Side-chain changes in a nanobody against an HdeA/HdeB family protein

The surface covered by the nanobody was a largely helical face of an HdeA/HdeB family protein from Rhodobacterales, made up of aliphatic and aromatic side chains alongside polar and charged ones. All structures and binding outcomes described here were computed, and none was measured.

Target sequence: MKHLLTTTVAFMLMTAATTAQAETAQERKARCEAQGEIVTKAVALRLKRTNETKAKEAIKASTEEALQGAIPLLVGYIYTLPRKDLKANDVPAVFIEQCAAFEPE

Starting nanobody sequence: EVQLVESGGGVVQPGGSLRLSCAASGFTIGFYPMYWYRQAAGIERELIATIGFSGSTDYVDSVKGRFTISRDNSENTMYLQMNSLRAEDTGLYYCARLKNIYYLEQYWGQGTLVTVSS

This is the structural model for those sequences.
Amino acid sequence: MKHLLTTTVAFMLMTAATTAQAETAQERKARCEAQGEIVTKAVALRLKRTNETKAKEAIKASTEEALQGAIPLLVGYIYTLPRKDLKANDVPAVFIEQCAAFEPE
Amino acid sequence: EVQLVESGGGVVQPGGSLRLSCAASGFTIGFYPMYWYRQAAGIERELIATIGFSGSTDYVDSVKGRFTISRDNSENTMYLQMNSLRAEDTGLYYCARLKNIYYLEQYWGQGTLVTVSS
Repeated sequence: MKHLLTTTVAFMLMTAATTAQAETAQERKARCEAQGEIVTKAVALRLKRTNETKAKEAIKASTEEALQGAIPLLVGYIYTLPRKDLKANDVPAVFIEQCAAFEPE
Repeated sequence: EVQLVESGGGVVQPGGSLRLSCAASGFTIGFYPMYWYRQAAGIERELIATIGFSGSTDYVDSVKGRFTISRDNSENTMYLQMNSLRAEDTGLYYCARLKNIYYLEQYWGQGTLVTVSS
């Protein structure tokens, strides 16, 4: 199963490859927004107390194949957060902003 | 330092069973989602099983019903029980833990080889 982030984050591997192009700010913003849509769905399902496995299934059903590889990781992360933090904060918006500002080492 | 060490791979006949282990150090395994991937020759690594923080589990269709992911928090170890093995299950098996959510970067082990052949 190749869900990858290949089309959206095709240069995830570029931190390891010398010939890959660096992600532009526009490309990073687009990737962060696409991942943010998955985060939005995961937060909504977690606040409804949907079981993590069922949440991953539901999100997969509404997510294009190229993004499906990110689902287990993003949903798993959201399901580690305390629910009161999800209620008190706009977690998808914070994710997108921090993702766009994140600089890999 | 986060480290993951896989073990338990070997050569088995079709229909056989193996149990893989992933010994973790540098973190407490029960506080993180954990993953099993496999990689056949010439192919990208494939996620095959997940155990979430809540203990919930997920599998890709090709292994569902045959493989079981589990963990033992007292031993800081994750397992993959593989039953009814097929030739197509041959590959290098890796455990993983998320390192960086924004680029989906993971900590990886070195892998353990599973060969299913008659």

Residues are numbered sequentially along each chain, without an antibody numbering scheme. Each variant was made from, and compared with, the incumbent, the best design up to that point.

1. The first variant carried tyrosine in place of Asn100, a CDR3 residue that lay against the target's Phe102. Predicted binding went down relative to the starting design. The tyrosine kept that contact, but the binder lost hydrogen bonds to the target's Glu23, Thr53 and Gln98, suggesting that the larger ring was accommodated at a cost elsewhere.

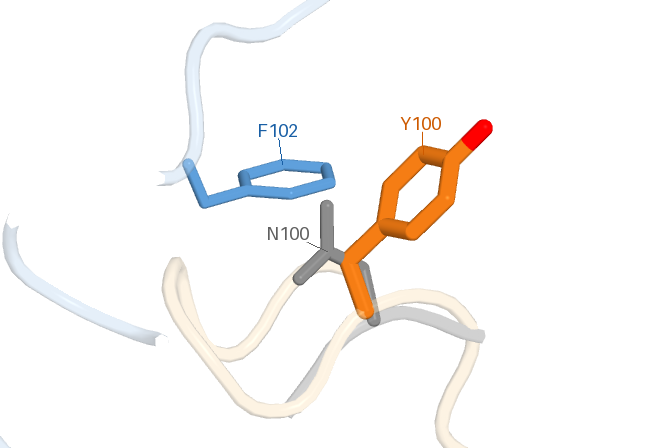
Tyrosine (orange) in place of Asn100 (gray), with the target's Phe102 in blue. These views use one predicted model apiece and draw its polar contacts as dashes; some don't hold up in repeat predictions, and the text doesn't count them.

2. Tyrosine was put in place of Pro33, which sat in CDR1 against the target's Gly76 and Thr80. The change was predicted to loosen binding. Tyrosine retained both neighbours and hydrogen-bonded to the target's Glu52, yet the binder's Tyr35 no longer packed against target Pro72, and a backbone hydrogen bond to target Thr53 disappeared. Compact proline probably suited this close approach to the helix better.

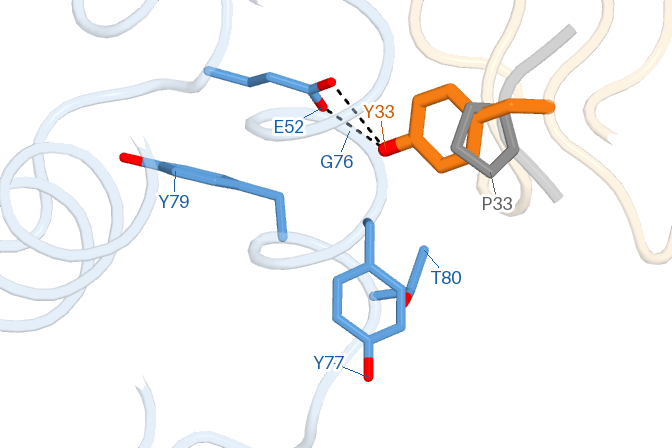
Tyrosine in place of Pro33, near the target's Glu52, Gly76 and Thr80.

3. Three CDR3 changes came together: leucine in place of Asn100, valine in place of Ile101 and phenylalanine in place of Glu105. Asn100 had touched the target's Phe102, and Ile101 its Leu74, Tyr77 and Phe95, while Glu105 had no stable partner. Judged against the incumbent, the set conferred greatly diminished predicted binding. No reliable bound arrangement emerged, and the loss could not be assigned to any one change.

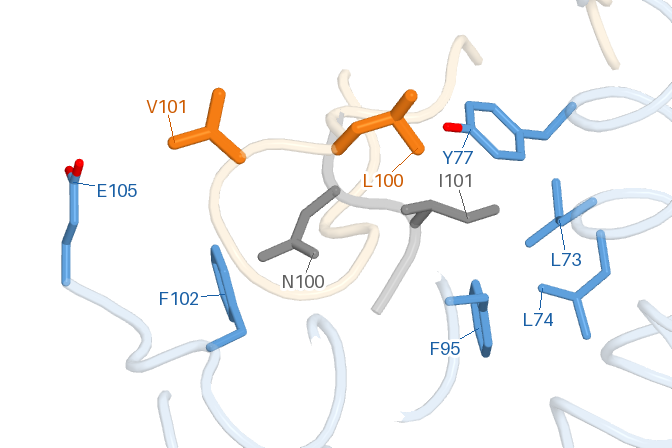
Valine in place of Ile101 and leucine in place of Asn100, overlaid on the incumbent's pose near the target's Leu74, Tyr77, Phe95 and Phe102.

4. Phenylalanine in place of Tyr35 altered a CDR1 residue that rested on the target's Pro72 and Leu73 and hydrogen-bonded to the Pro72 backbone. The variant's modelled grip was about as tight as before, and tyrosine was retained. The ring preserved both packing contacts without the hydrogen bond, so the hydroxyl appeared dispensable.

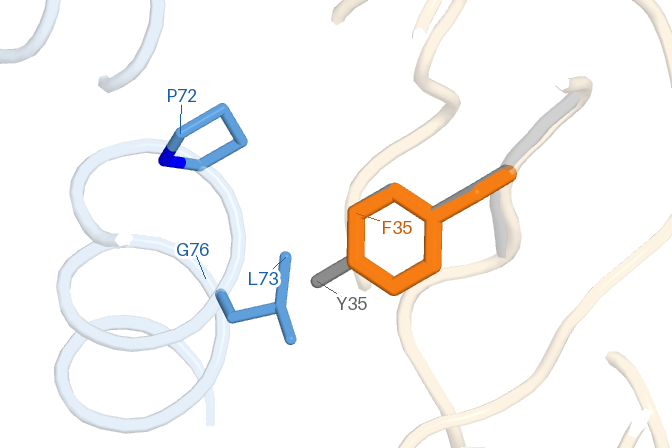
Phenylalanine in place of Tyr35, beside the target's Pro72, Leu73 and Gly76.

5. Tyrosine was introduced in place of Gln106, a CDR3 neighbour of the target's Leu73. Computed binding fell below that of the incumbent. Tyrosine still met Leu73, but the nanobody shifted, giving up CDR1 packing on the target's Pro72 and Gly76 and bringing its own Asp58 near the like-charged target Glu52. The bulky ring may have forced this rearrangement.

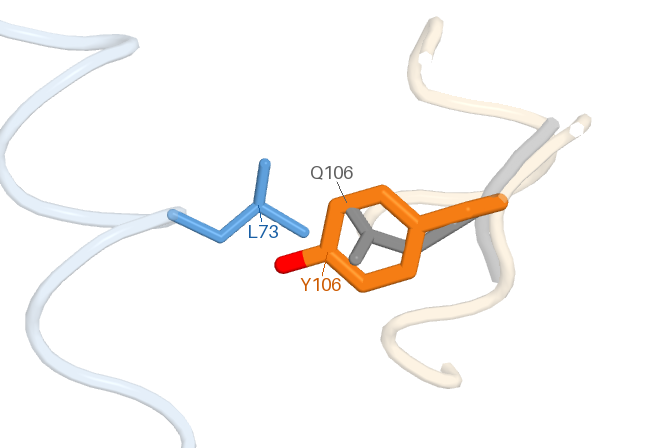
Tyrosine in place of Gln106, beside the target's Leu73.

6. Histidine went in place of Leu104, which nestled in CDR3 against the target's Ala70, Leu73 and Leu74. In the prediction this loosened binding severely, and the complex could not be modelled with confidence. A flat, polar ring was presumably a poor match for that aliphatic patch.

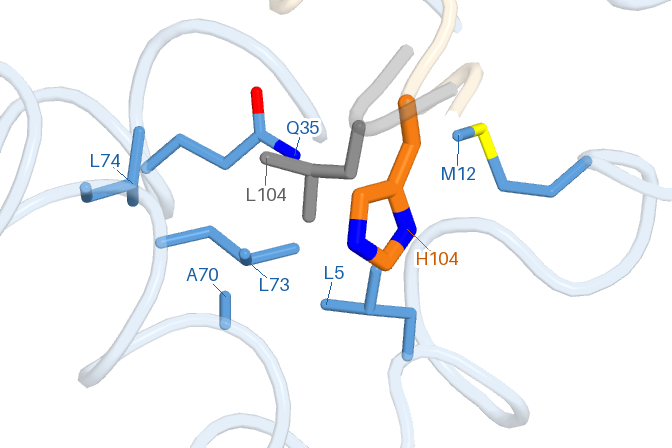
Histidine in place of Leu104, overlaid on the incumbent's pose near the target's Ala70, Leu73 and Leu74.

7. This variant combined glutamate in place of Asp58 in CDR2 with phenylalanine in place of Tyr102 and leucine in place of Gln106 in CDR3. Asp58 had been near the target's Glu57, and Gln106 against its Leu73. Tyr102 had covered the target's Phe95, Gln98, Cys99 and Phe102, hydrogen-bonding to Gln98. Against the incumbent, the combination conferred diminished predicted binding. The new phenylalanine and leucine kept the old packing, but the Gln98 bond and some CDR1 contacts were lost. Glutamate bonded to the target's Thr53 while approaching its Glu52, so charge repulsion was one of several possible causes.

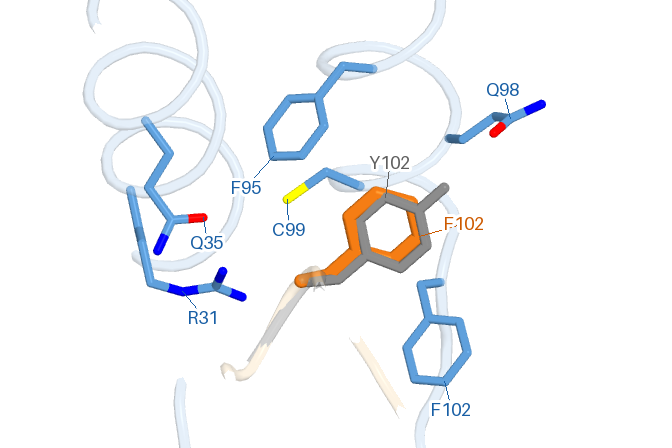
Phenylalanine in place of the binder's Tyr102, among the target's Phe95, Gln98, Cys99 and Phe102.

8. Serine was set in place of Tyr103, a CDR3 residue that hydrogen-bonded to the target's Glu23 and Arg31 and lay against its Arg31, Phe102 and Pro104. The predicted grip was tighter than before, and this variant became the incumbent. Serine touched only target Phe102, and the binder's Tyr102 lost its hydrogen bond to target Gln98. These lost contacts did not explain the gain.

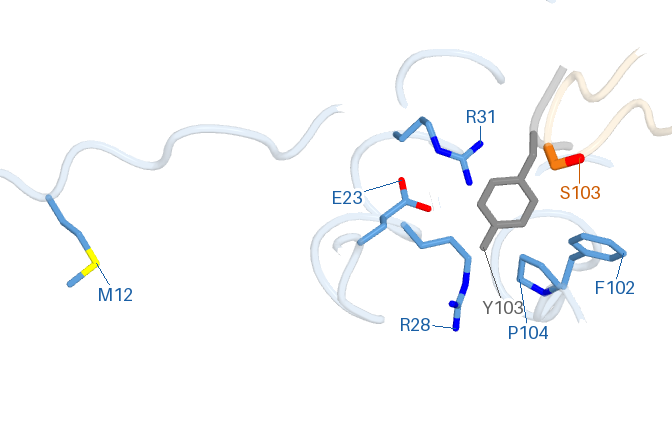
Serine in place of Tyr103, with the target's Glu23, Arg31, Phe102 and Pro104.

9. Asparagine in place of Tyr35 replaced the CDR1 ring that met the target's Pro72 and Leu73. Predicted binding dropped far below that of the incumbent. Asparagine only grazed Leu73, and the binder's Asp58 lost the hold it had by then on target Thr53. Since phenylalanine had been tolerated here, packing by the ring seemed to be the essential contribution.

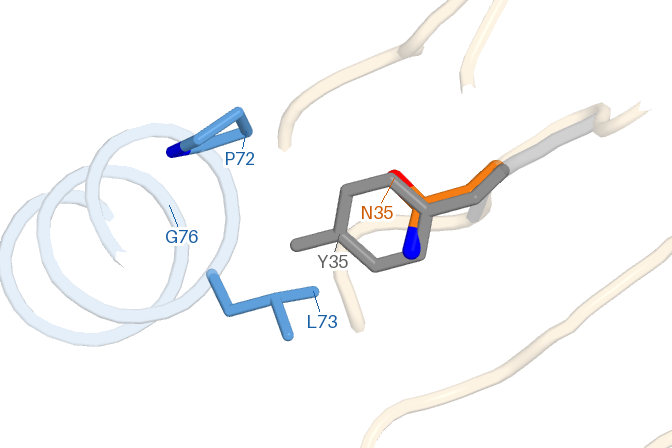
Asparagine in place of Tyr35, with the target's Pro72, Leu73 and Gly76.

10. Glutamine was tried in place of Ser103, whose sole partner was the target's Phe102. The change was predicted to preserve binding at about the same level, and serine stayed. Glutamine additionally reached target Pro104, which suggested that more contact with this loop of the target brought little benefit.

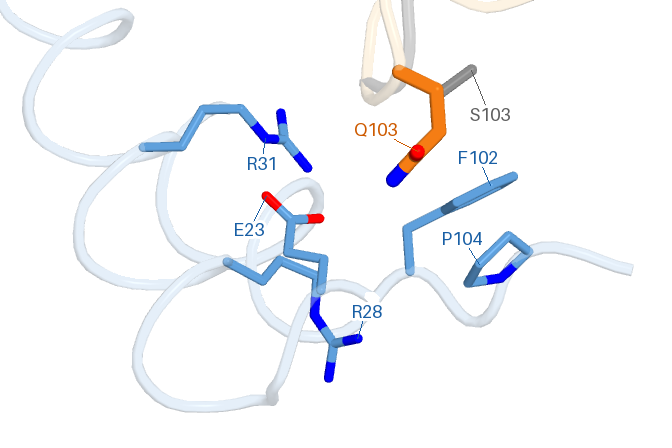
Glutamine in place of Ser103, near the target's Arg31, Phe102 and Pro104.

11. Each CDR received a change: threonine in place of Phe31, leucine in place of Asp58 and valine in place of Leu98. Phe31 had brushed the target's Thr80, and Leu98 its Leu73 and Tyr77, whereas Asp58 hydrogen-bonded to target Thr53 and formed a salt bridge with target Lys56. Relative to the incumbent, the three conferred much weaker computed binding. The nanobody docked differently, with Leu58 on target Thr80, Val98 on target Tyr77 and Thr31 lacking a stable partner. Loss of the aspartate's polar contacts was a plausible cause, though it was not tested alone.

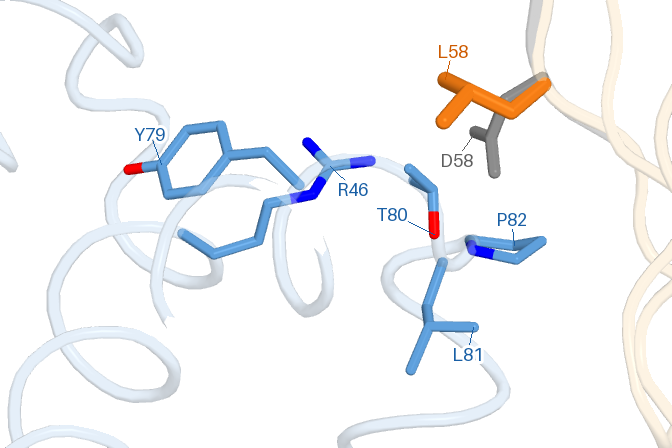
Leucine in place of Asp58, with the incumbent overlaid on the new pose near the target's Tyr79, Thr80 and Pro82.

12. Arginine in place of Gly52 added a long side chain where CDR2 had only skimmed the target's Glu52. The modelled grip was far looser than before. Arginine formed a salt bridge with that glutamate, but the binder's Pro33 lost target Gly76, and its Tyr35 lost both packing and hydrogen bonding with target Pro72. Making room for the arginine apparently displaced CDR1, at a cost that the new charge pair did not repay.

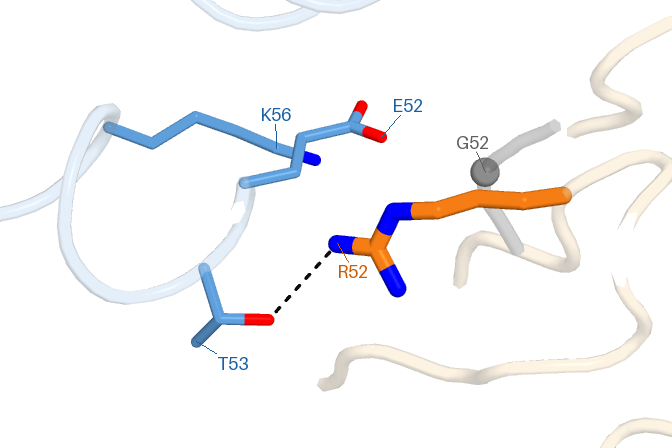
Arginine in place of the binder's Gly52, with the target's Glu52, Thr53 and Lys56.

13. Aspartates in place of Phe53 and Ser54 in CDR2 accompanied proline in place of Tyr102 in CDR3. Phe53 had rested on the target's Thr80, and Ser54 had lightly touched its Glu52. Tyr102 had packed around target Phe95 and made a backbone hydrogen bond to target Arg31. Predicted binding was sharply down, with no dependable pose. Added negative charge near Glu52, the loss of two rings and proline's constraint on the backbone could each have contributed.

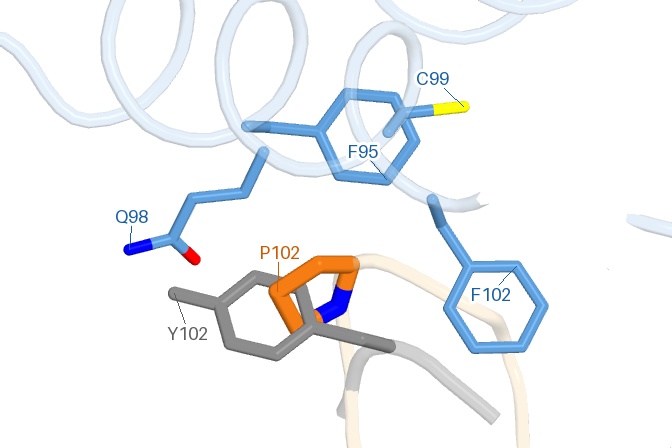
Proline in place of the binder's Tyr102, with the target's Phe95, Gln98, Cys99 and Phe102.

14. Threonine was put in place of Leu104, the CDR3 contact with the target's Ala70, Leu73 and Leu74. Built into the incumbent, it greatly loosened predicted binding and left the nanobody's placement uncertain. Together with the histidine result, this implied that the patch needed a nonpolar side chain with the reach of leucine.

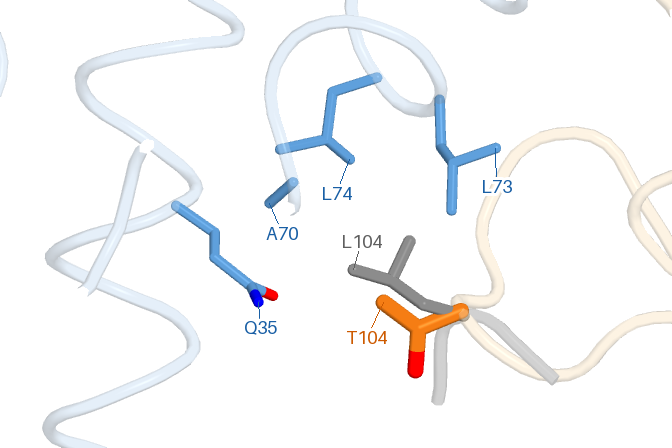
Threonine in place of Leu104, overlaid on the incumbent's pose near the target's Ala70, Leu73 and Leu74.

15. Leucine in place of Phe53 altered the CDR2 residue lying on the target's Thr80. Judged against the incumbent, it conferred improved predicted binding and was carried forward with Ser103. Leucine met the same threonine, so the contacts gave no clear explanation, although a smaller aliphatic group may have fitted the helix surface more easily.

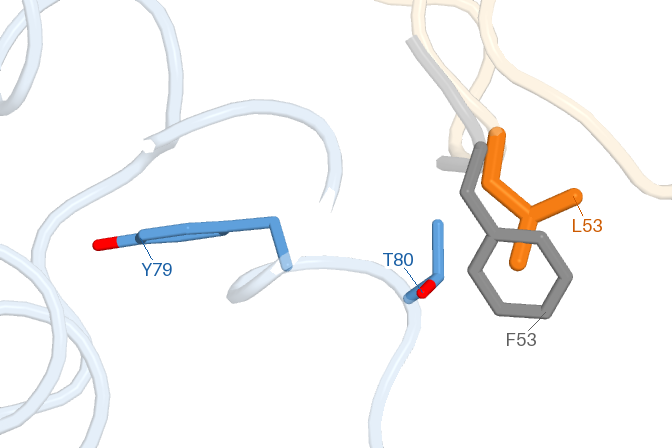
Leucine in place of Phe53, beside the target's Tyr79 and Thr80.

16. Asparagine in place of Asp58 was combined with tyrosine in place of Leu98 and phenylalanine in place of Glu105. In CDR2, Asp58 had engaged the target's Thr53 and Lys56; in CDR3, Leu98 had grazed target Leu73 and Tyr77, and Glu105 had made no lasting contact. The expected grip was much looser than before, and no credible complex was obtained. A lost salt bridge or crowding by the new rings might have been responsible, but their effects could not be separated.

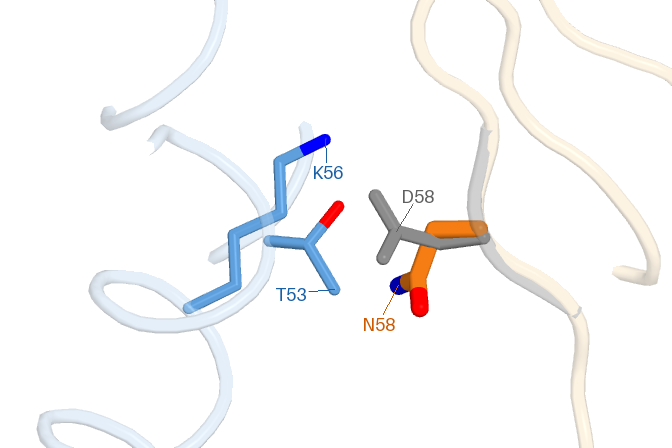
Asparagine in place of Asp58, overlaid on the incumbent's pose near the target's Thr53 and Lys56.

17. This variant had isoleucine in place of Leu53, glutamate in place of Ser54 and phenylalanine in place of Ile101. In CDR2, Leu53 had met the target's Thr80 and Ser54 had brushed its Glu52; in CDR3, Ile101 had lain against target Leu74, Tyr77 and Phe95. Predicted binding went up, and all three changes passed into the incumbent. Ile53 stayed on Thr80, Glu54 found no stable partner, and Phe101 kept the old contacts while reaching the target's Val39 and Ile78. Nearby, CDR3 gained packing on target Tyr77 and Val94 but lost contacts with target Arg31, Cys99 and Phe102. Fuller occupation of a hydrophobic pocket was a likely reason, although the phenylalanine was not tested alone.

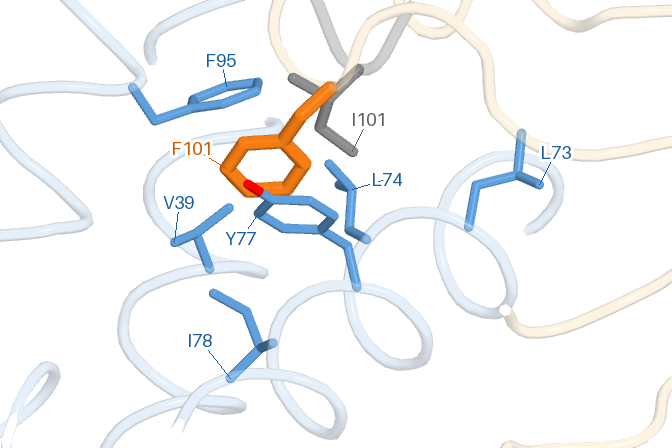
Phenylalanine in place of Ile101, among the target's Val39, Leu74, Tyr77, Ile78 and Phe95.

18. Tyrosine alone was introduced in place of Leu98, the CDR3 residue now seated against the target's Tyr77. It was predicted to loosen binding greatly, and no trustworthy docked structure resulted. The space beside Tyr77 was probably too confined for the ring, which may also have affected variant 16.

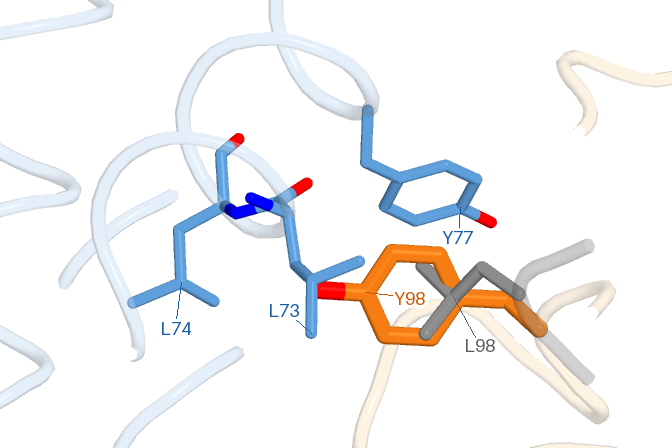
Tyrosine in place of Leu98, overlaid on the incumbent's pose near the target's Leu73, Leu74 and Tyr77.

19. CDR3 received isoleucine in place of Phe101, arginine in place of Ser103 and phenylalanine in place of Gln106. The old residues had contacted, respectively, the target's pocket around Tyr77, its Phe102 and its Leu73. Compared with the incumbent, the set conferred greatly diminished computed binding. Arginine and phenylalanine kept their predecessors' partners, but isoleucine reached only target Leu74 and Tyr77. The nanobody shifted, breaking the hydrogen bonds from its Tyr35 and Asp58 to the target's Pro72 and Thr53. An underfilled pocket and a ring at binder position 106, as in variant 5, were both possible contributors.

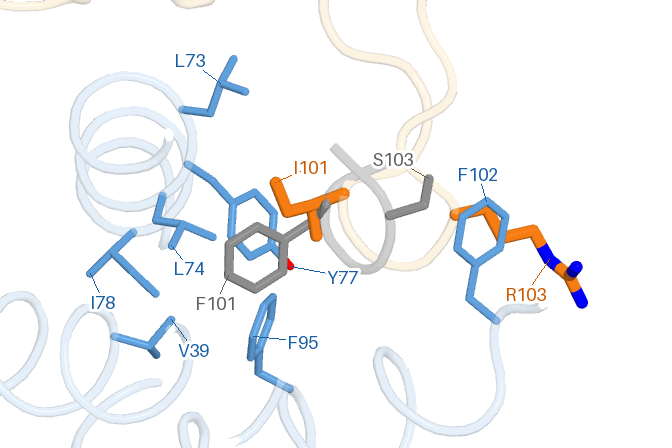
Isoleucine in place of Phe101 and arginine in place of Ser103, with the target's Val39, Leu74, Tyr77, Phe95 and Phe102.

The best design overall was variant 17, which was predicted to bind far better than the starting nanobody and had a confidently modelled interface. It carried isoleucine in place of Phe53, glutamate in place of Ser54, phenylalanine in place of Ile101 and serine in place of Tyr103.

Final nanobody sequence: EVQLVESGGGVVQPGGSLRLSCAASGFTIGFYPMYWYRQAAGIERELIATIGIEGSTDYVDSVKGRFTISRDNSENTMYLQMNSLRAEDTGLYYCARLKNFYSLEQYWGQGTLVTVSS

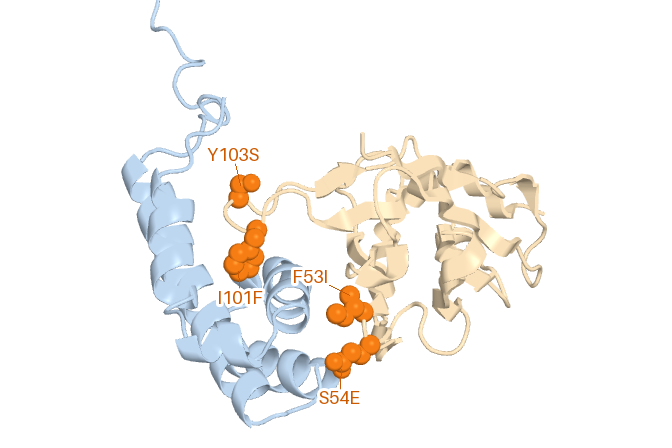
The final complex, with the target in pale blue, the nanobody in pale orange and the side chains that differ from the start as orange spheres.

Taken together, the predictions favored a binder that covered the target's hydrophobic helical surface with CDR3. Leucine at binder position 104 suited the target's Ala70, Leu73 and Leu74, and leucine at 98 fitted beside its Tyr77. The best design also placed phenylalanine at 101 in the adjoining pocket and tyrosine at 102 over target Phe95, while a small serine sufficed at 103. In CDR1 the models preferred compact proline at 33 and an aromatic ring, with or without a hydroxyl, at 35. In CDR2 they favored a branched aliphatic residue at 53 against target Thr80 and, less certainly, aspartate at 58 facing target Thr53 and Lys56. They disfavored polar replacements at binder position 104, loss of the ring at 35, arginine at 52 and tyrosine at 33, 98, 100 or 106. New polar contacts brought no predicted advantage when they came at the expense of CDR1 packing on the target's Pro72.